# Fitting a minibinder to a Roadblock/LAMTOR2 domain

How can a small protein grip a surface that is part greasy helix and part β-strand, with charged residues along its margins? Nonpolar side chains need a close-fitting cover, while backbone polar groups need hydrogen-bond partners to replace the water they lose. This is the problem posed by a Roadblock/LAMTOR2 domain-containing protein from an Acidobacteriota bacterium.

Target sequence: MFREILVRLLNDVKGAQWAIVVAGDGVPVDASSEAGVLSAETLAAEYALFVRACQRVLAKTAGGELQGFELLTDRGKVVLETLTPEYFLLMGLESQGYTGQARFEILRARSLLERELVV

Starting binder, 70 residues: SPAEKIEFIKKNKPKKAIKILREWAAELEGELTWRIDDKGNLVISIVFPNAEKLSQFMKYFVEQAAKLPN

This is the structural model for those sequences.
């Protein structure tokens, strides 16, 4: 499954705390966390609703296809990158983590992640 | 070419999306910035003062997006 790839991402991305592969309907496919309890089900459901809303906005404004986004707070950062039209990867970073590095590493891993999503 | 880039920017409908997103983010004290990355993608970043505002924004965003006309 995706576990080995997710673990590698957490090791390669500075400040990464957790990563979740999520289906478009909000089901977490697999997850990895370096610290504490992760509610992958809650995060996946919340972010899947947000992704669908983003896609709706882009469709209404002829803005193209959602590739990803970054959301930043005083406690940390969240990065999302689409993997396929039906799946996305969600990653949480410490506040000092680098979203650009995270996006780069996720894109490097994308082909491996896509192969795992093909049955 | 510079002329092609200028024309693309003028025709770029993400201006409407960016305006909408900035207005919605501001409701939850979110500050939107944007940039073009090395591959030409529009990258949007929204900074919130704390995690509570981010959580509220996500719910607000979903509600507002559902109200957009078809």

All structures and outcomes here are computed, and none has been confirmed by experiment.

Initially, the binder's third strand pairs with target Glu70 and Leu72. Its second helix covers target Leu49, Phe50, Ala53 and Val57, and its tail hydrogen-bonds to target Arg56 and Lys60. Each round alters the parent, meaning the best design so far.

## Round 1: I44G, S45N, P49E

What follows from two changes in the binder's third strand and one in the next loop? The predicted effect is neutral, and the parent stays. Ile44 and Pro49 only graze the target, but Ser45 hydrogen-bonds to target Glu70, and none of the replacements makes steady contact. Binder Arg35 and Asp37 also lose salt bridges, and Ile46 its backbone bond to target Glu70. These polar contacts appear to contribute little overall.

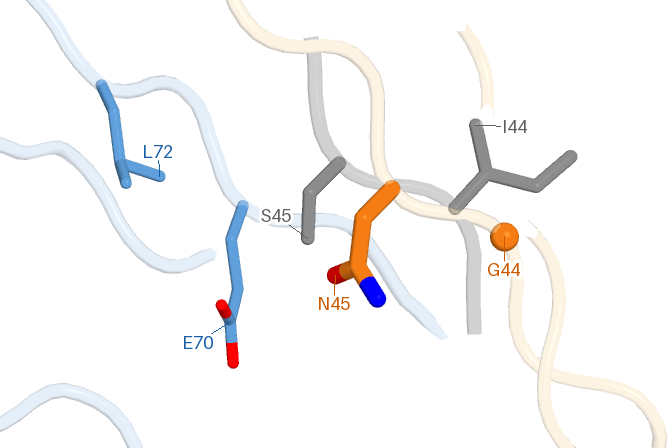
I44G and S45N near target Glu70 and Leu72, with old side chains in gray, new ones in orange and target residues in blue. Only one of the repeated predictions is pictured each time, with dashes for its possible hydrogen bonds; only those that persist from model to model count as bonds in the text.

## Round 2: K13R

Does it matter which positive residue occupies this binder loop? Arginine is predicted to improve binding, and this design becomes the parent. Lys13 packs against target Ala62, whereas Arg13 has no steady partner, so the contacts leave the gain unexplained.

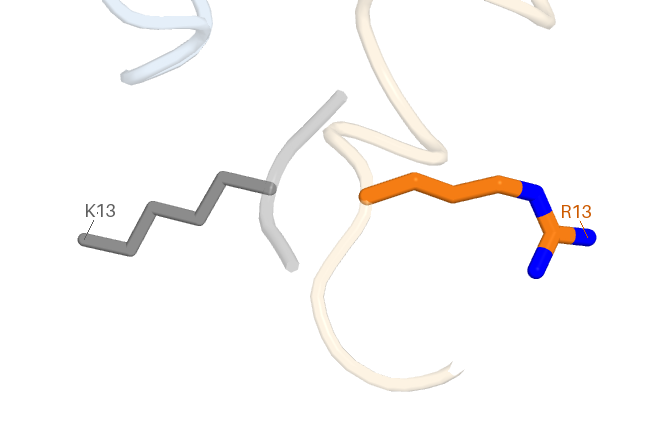
K13R, with the old binder laid onto the new pose and no target residue near enough to draw.

## Round 3: S45H, A51G, M58L

How does the binder take a histidine in its third strand plus two changes in its second helix? The combination is predicted to destabilize the complex greatly and is dropped. His45 keeps the hydrogen bond to target Glu70 and adds packing, while Gly51, like alanine, merely brushes the target. Leu58 still meets target Tyr47 and Phe50 but loses methionine's contact with Glu46. Shorter reach and glycine's weak helix preference could both contribute.

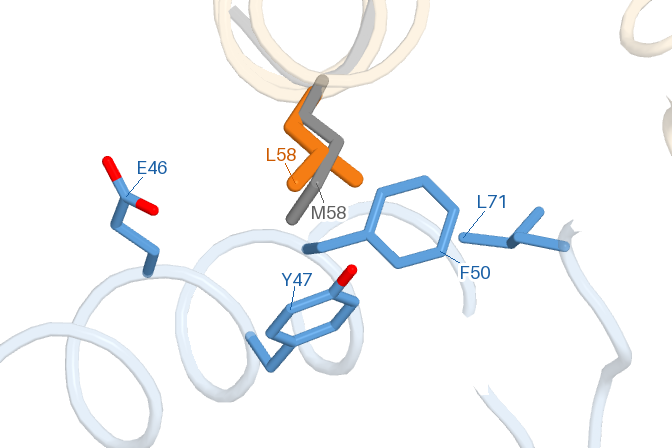
M58L beside target Glu46, Tyr47, Phe50 and Leu71.

## Round 4: K5L

What if a lysine in the binder's first strand becomes nonpolar? The change is expected to reduce affinity, so the parent stands. Neither side chain touches the target steadily, and the contacts offer no reason for the loss.

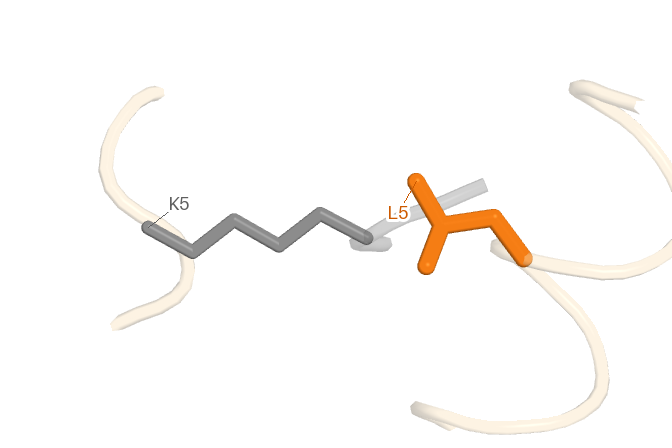
K5L, with the old binder laid onto the new pose and no target residue within drawing range.

## Round 5: K5L, A17L, V62I

And if K5L comes with a larger side chain in each binder helix? Together they are predicted to boost binding, and all three carry forward. Leu5 still lacks a steady partner. Leu17 packs on target Leu58 and Thr61, which alanine barely reaches, and Ile62 extends valine's contact with target Leu49 to Phe50 and Ala53. Fuller nonpolar coverage plausibly outweighs the hydrogen bonds lost from the binder's third strand, though the credit cannot be divided.

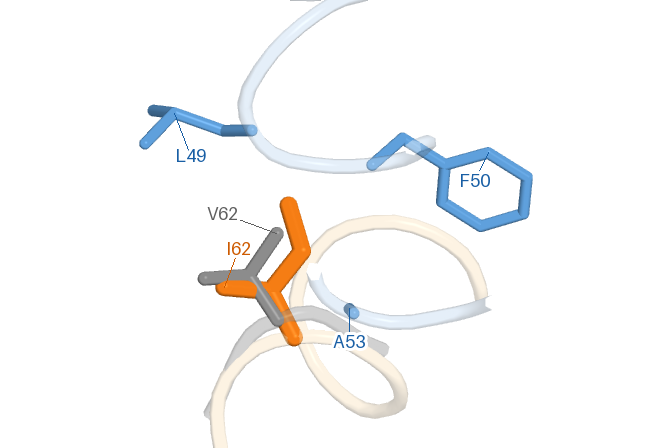
V62I against target Leu49, Phe50 and Ala53.

## Round 6: L68V, N70F

How does the binder's tail fare with valine and phenylalanine? The predicted effect is strongly negative, and both are discarded. Phe70 packs on target Val57, Lys60 and Thr61, but Val68 gives up nearly all of leucine's packing. The tail's hydrogen bonds to target Arg56 and Lys60 vanish too, and the ring apparently cannot make up for these losses.

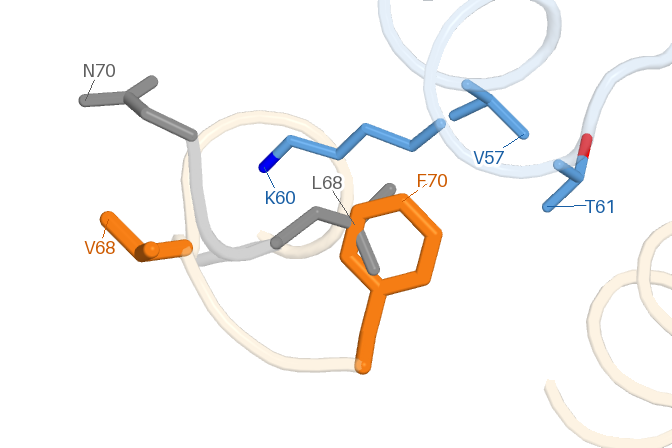
N70F and L68V near target Val57, Lys60 and Thr61, with the old binder laid onto the new pose.

## Round 7: A51R, I62M, A65P

What do three changes along the binder's second helix do? They are predicted to impair binding severely, and the parent remains. In the parent, Ala51 rests on target Thr73, Ile62 covers the nonpolar patch, and Ala65 packs on target Ala53 and bonds to Arg56 through its backbone. The variant has no reliable pose. Proline, which disrupts helices, is a suspect but is not tested alone.

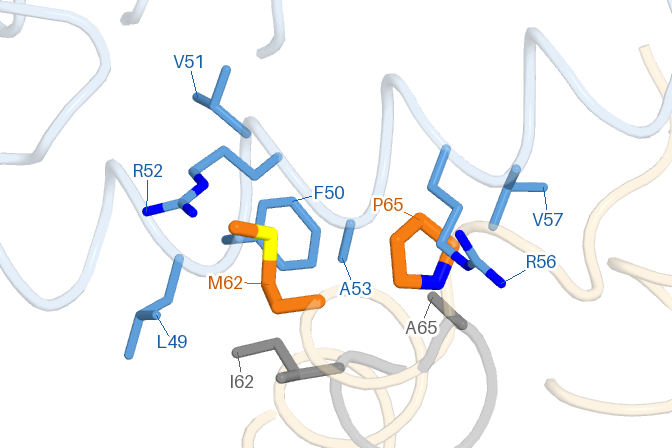
I62M and A65P, laid onto the earlier pose near target Leu49, Phe50, Ala53 and Arg56.

## Round 8: L68W

How does a large aromatic residue suit the binder's tail? Tryptophan is predicted to diminish binding and is not kept. It preserves leucine's contacts and adds target Thr61, while binder Glu52 gains a salt bridge to target Arg75. The contacts do not explain the decline, and having more of them guarantees nothing.

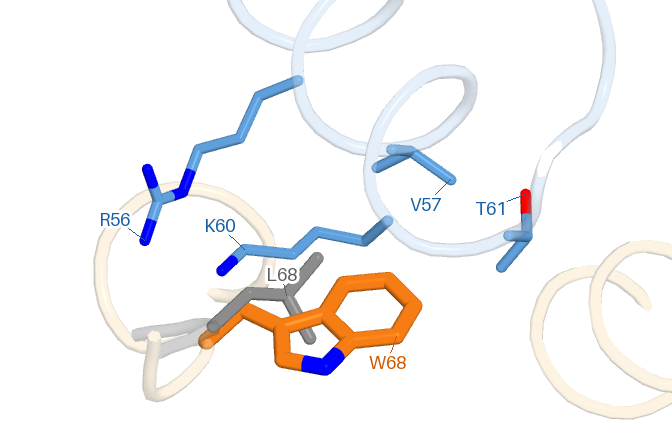
L68W among target Arg56, Val57, Lys60 and Thr61.

## Round 9: L68P

What about proline at the same position? It is expected to reduce affinity sharply, so leucine stays. Pro68 loses the packing on target Val57 and Lys60 and the backbone bond to Arg56. Lys60 now bonds to binder Ala65 and Lys67 instead of Pro69. Proline's restricted backbone probably redirects the tail.

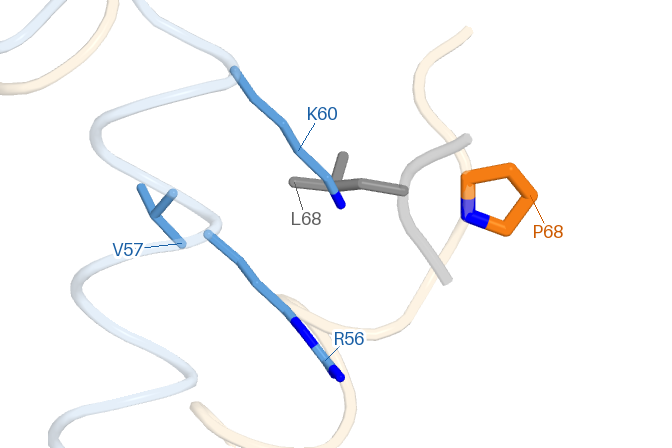
L68P near target Arg56, Val57 and Lys60.

## Round 10: K11P, F61L

What happens with proline in the binder's first strand and leucine in its second helix? The pair is predicted to stabilize the complex greatly, giving a new parent. Pro11 only skims target Gly63 and Gly64, where lysine has no steady contact. Leu61 keeps target Phe50, Ala53 and Cys54 but releases Val57.

The pose also shifts: binder Ser1 hydrogen-bonds to target Asp74 and binder Glu4 pairs with the backbone of target Leu72, while binder Leu17 leaves target Thr61. The first strand now lies along the target's strand, which probably accounts for more than either side chain's own contacts.

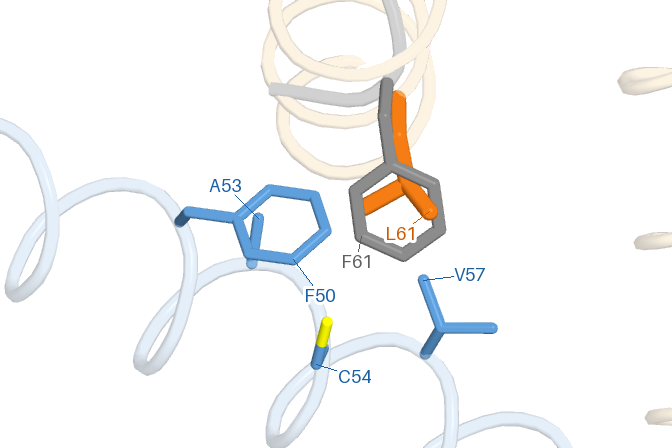
F61L facing target Phe50, Ala53, Cys54 and Val57.

## Round 11: R13M, L17R

What comes of moving a positive charge from the binder's loop into its first helix? The predicted effect is heavily negative, and the parent holds. Its Arg13 makes a backbone bond with target Ala62, and its Leu17 packs on target Leu58 and Gly63. The variant cannot be placed with confidence, but a charge at that nonpolar contact could be costly.

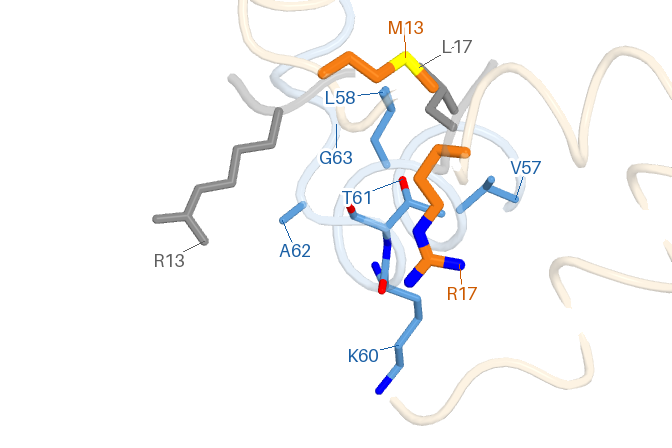
L17R and R13M, laid onto the earlier pose near target Leu58, Thr61, Ala62 and Gly63.

## Round 12: F8L, R13K

How do two conservative changes, in the binder's first strand and the following loop, play out? They are predicted to diminish binding greatly and are set aside. Phe8 pairs with the backbone of target Gln67 and Gly68 and packs on Gly68, Phe69, Glu70 and Arg103. Neither Leu8 nor Lys13 holds a steady contact. The pose shifts and the contacts gained in round 10 disappear, suggesting that the strand pairing has come undone.

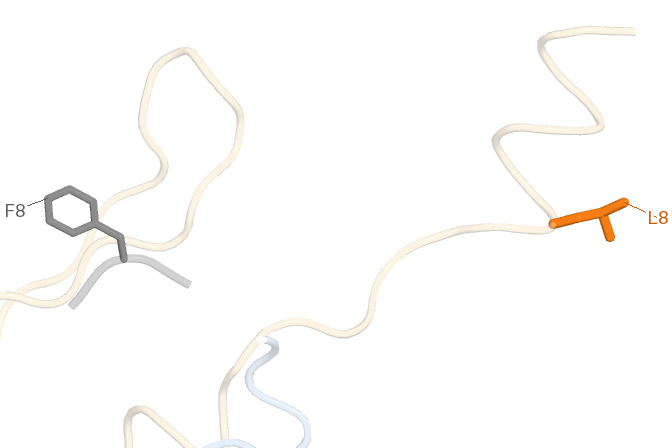
F8L, with the old binder laid onto the new pose and no target residue close enough to show.

## Round 13: E4W, P11L, I62D

What results from two changes in the binder's first strand and an aspartate in its second helix? The set is predicted to destabilize the complex severely and goes no further. No dependable pose emerges. Trp4 replaces a residue paired with target Leu72, and Leu11 one that scarcely meets the target. Asp62 would bring charge against target Leu49, Phe50 and Ala53, a plausible but unproven cause.

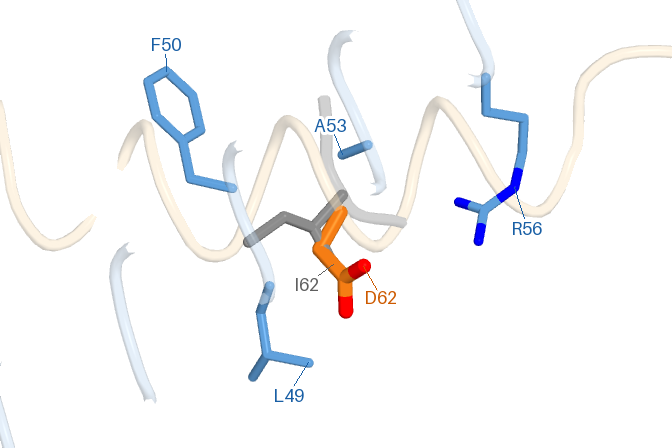
I62D near target Leu49, Phe50, Ala53 and Arg56.

## Round 14: L5F, F8R, K16R

How do two changes in the binder's first strand combine with an arginine in its first helix? Predicted binding is essentially unchanged, and the parent stays. Phe5 packs on target Phe50, Phe69 and Leu71, as Leu5 does in this pose. Arg8 keeps the backbone pairing and trades some packing for a salt bridge to target Glu81, though it sits near the like-charged target Arg103. Arg16 retains target Thr61 and adds a bond to the backbone of Lys60. Gains and costs may cancel.

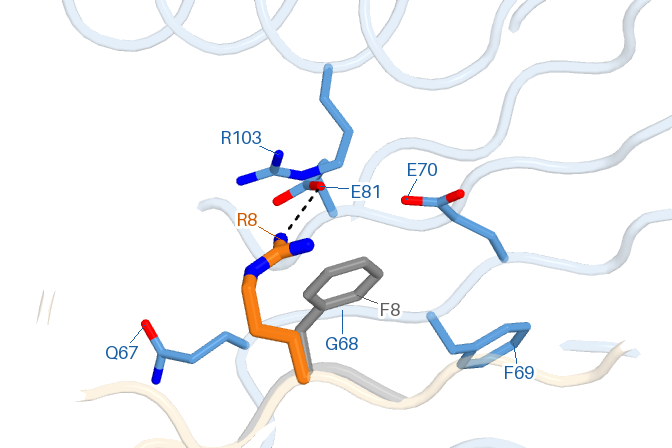
F8R beside target Gln67, Gly68, Glu81 and Arg103.

## Round 15: L17A, L61Y

What if one binder helix loses bulk while the other gains it? The predicted effect is negligible, so both leucines remain. Ala17 touches target Thr61 instead of Leu58 and Gly63, while Tyr61 keeps leucine's partners and adds target Val57. Either both positions are tolerant or the changes offset each other.

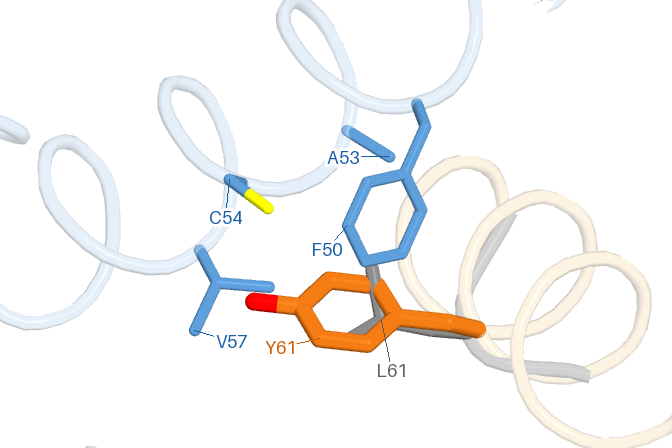
L61Y against target Phe50, Ala53, Cys54 and Val57.

## Round 16: E4K, E7Y, K10Q

What does altering three charged residues in the binder's first strand do? Affinity is expected to stay about level, and the parent is retained. Lys4 and Gln10 preserve the backbone bonds to target Leu72 and Glu65, respectively, suggesting that charge matters little there. Tyr7 packs on target Phe50 and Cys54, which glutamate only brushes, without evident net benefit.

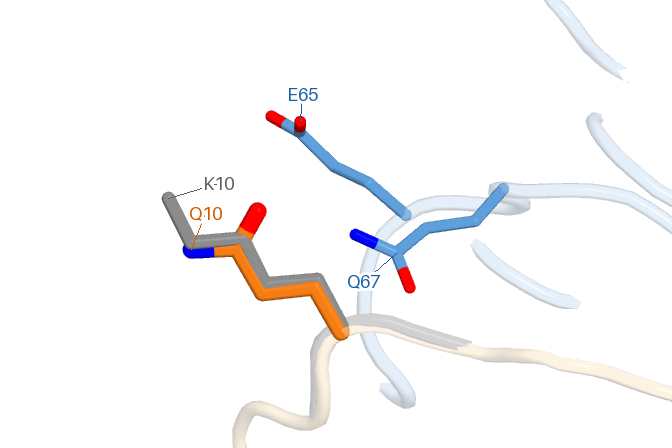
K10Q alongside target Glu65 and Gln67.

## What this target wants

The best design comes from round 10 and carries K5L, K11P, K13R, A17L, F61L and V62I. Its modelled interface is confident, and it is predicted to bind far better than the starting design.

Final sequence: SPAELIEFIKPNRPKKLIKILREWAAELEGELTWRIDDKGNLVISIVFPNAEKLSQFMKYLIEQAAKLPN

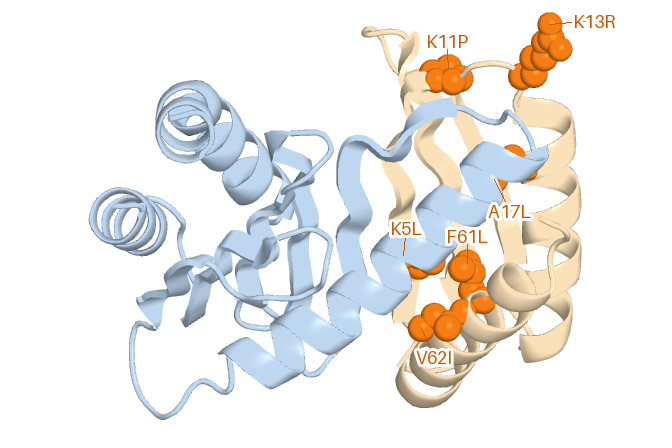
The whole final complex, with the target in pale blue, the binder in pale orange and side chains that differ from the start as orange spheres.

The predictions favor a binder strand that pairs with target Glu65 through Leu72, using the backbone at binder positions 4, 6, 8 and 10. Side chains at 4, 8 and 10 have some latitude provided that pairing survives.

They also favor nonpolar cover for the target's helix and adjoining strand. Leucine or phenylalanine at binder position 5, Met58, leucine or an aromatic residue at 61, and Ile62 surround target Phe50, while binder Leu17 covers target Leu58. In the binder's tail, Leu68 outperforms every alternative tried, and it joins Pro69 and Asn70 in hydrogen-bonding to target Arg56 and Lys60. Arginine is preferred to lysine at binder position 13, for reasons that remain unclear.

The predictions argue against proline or tryptophan at binder position 68. They also caution against charge at 17 or 62, proline at 65 and valine at 68, although each of these is tested only alongside other changes.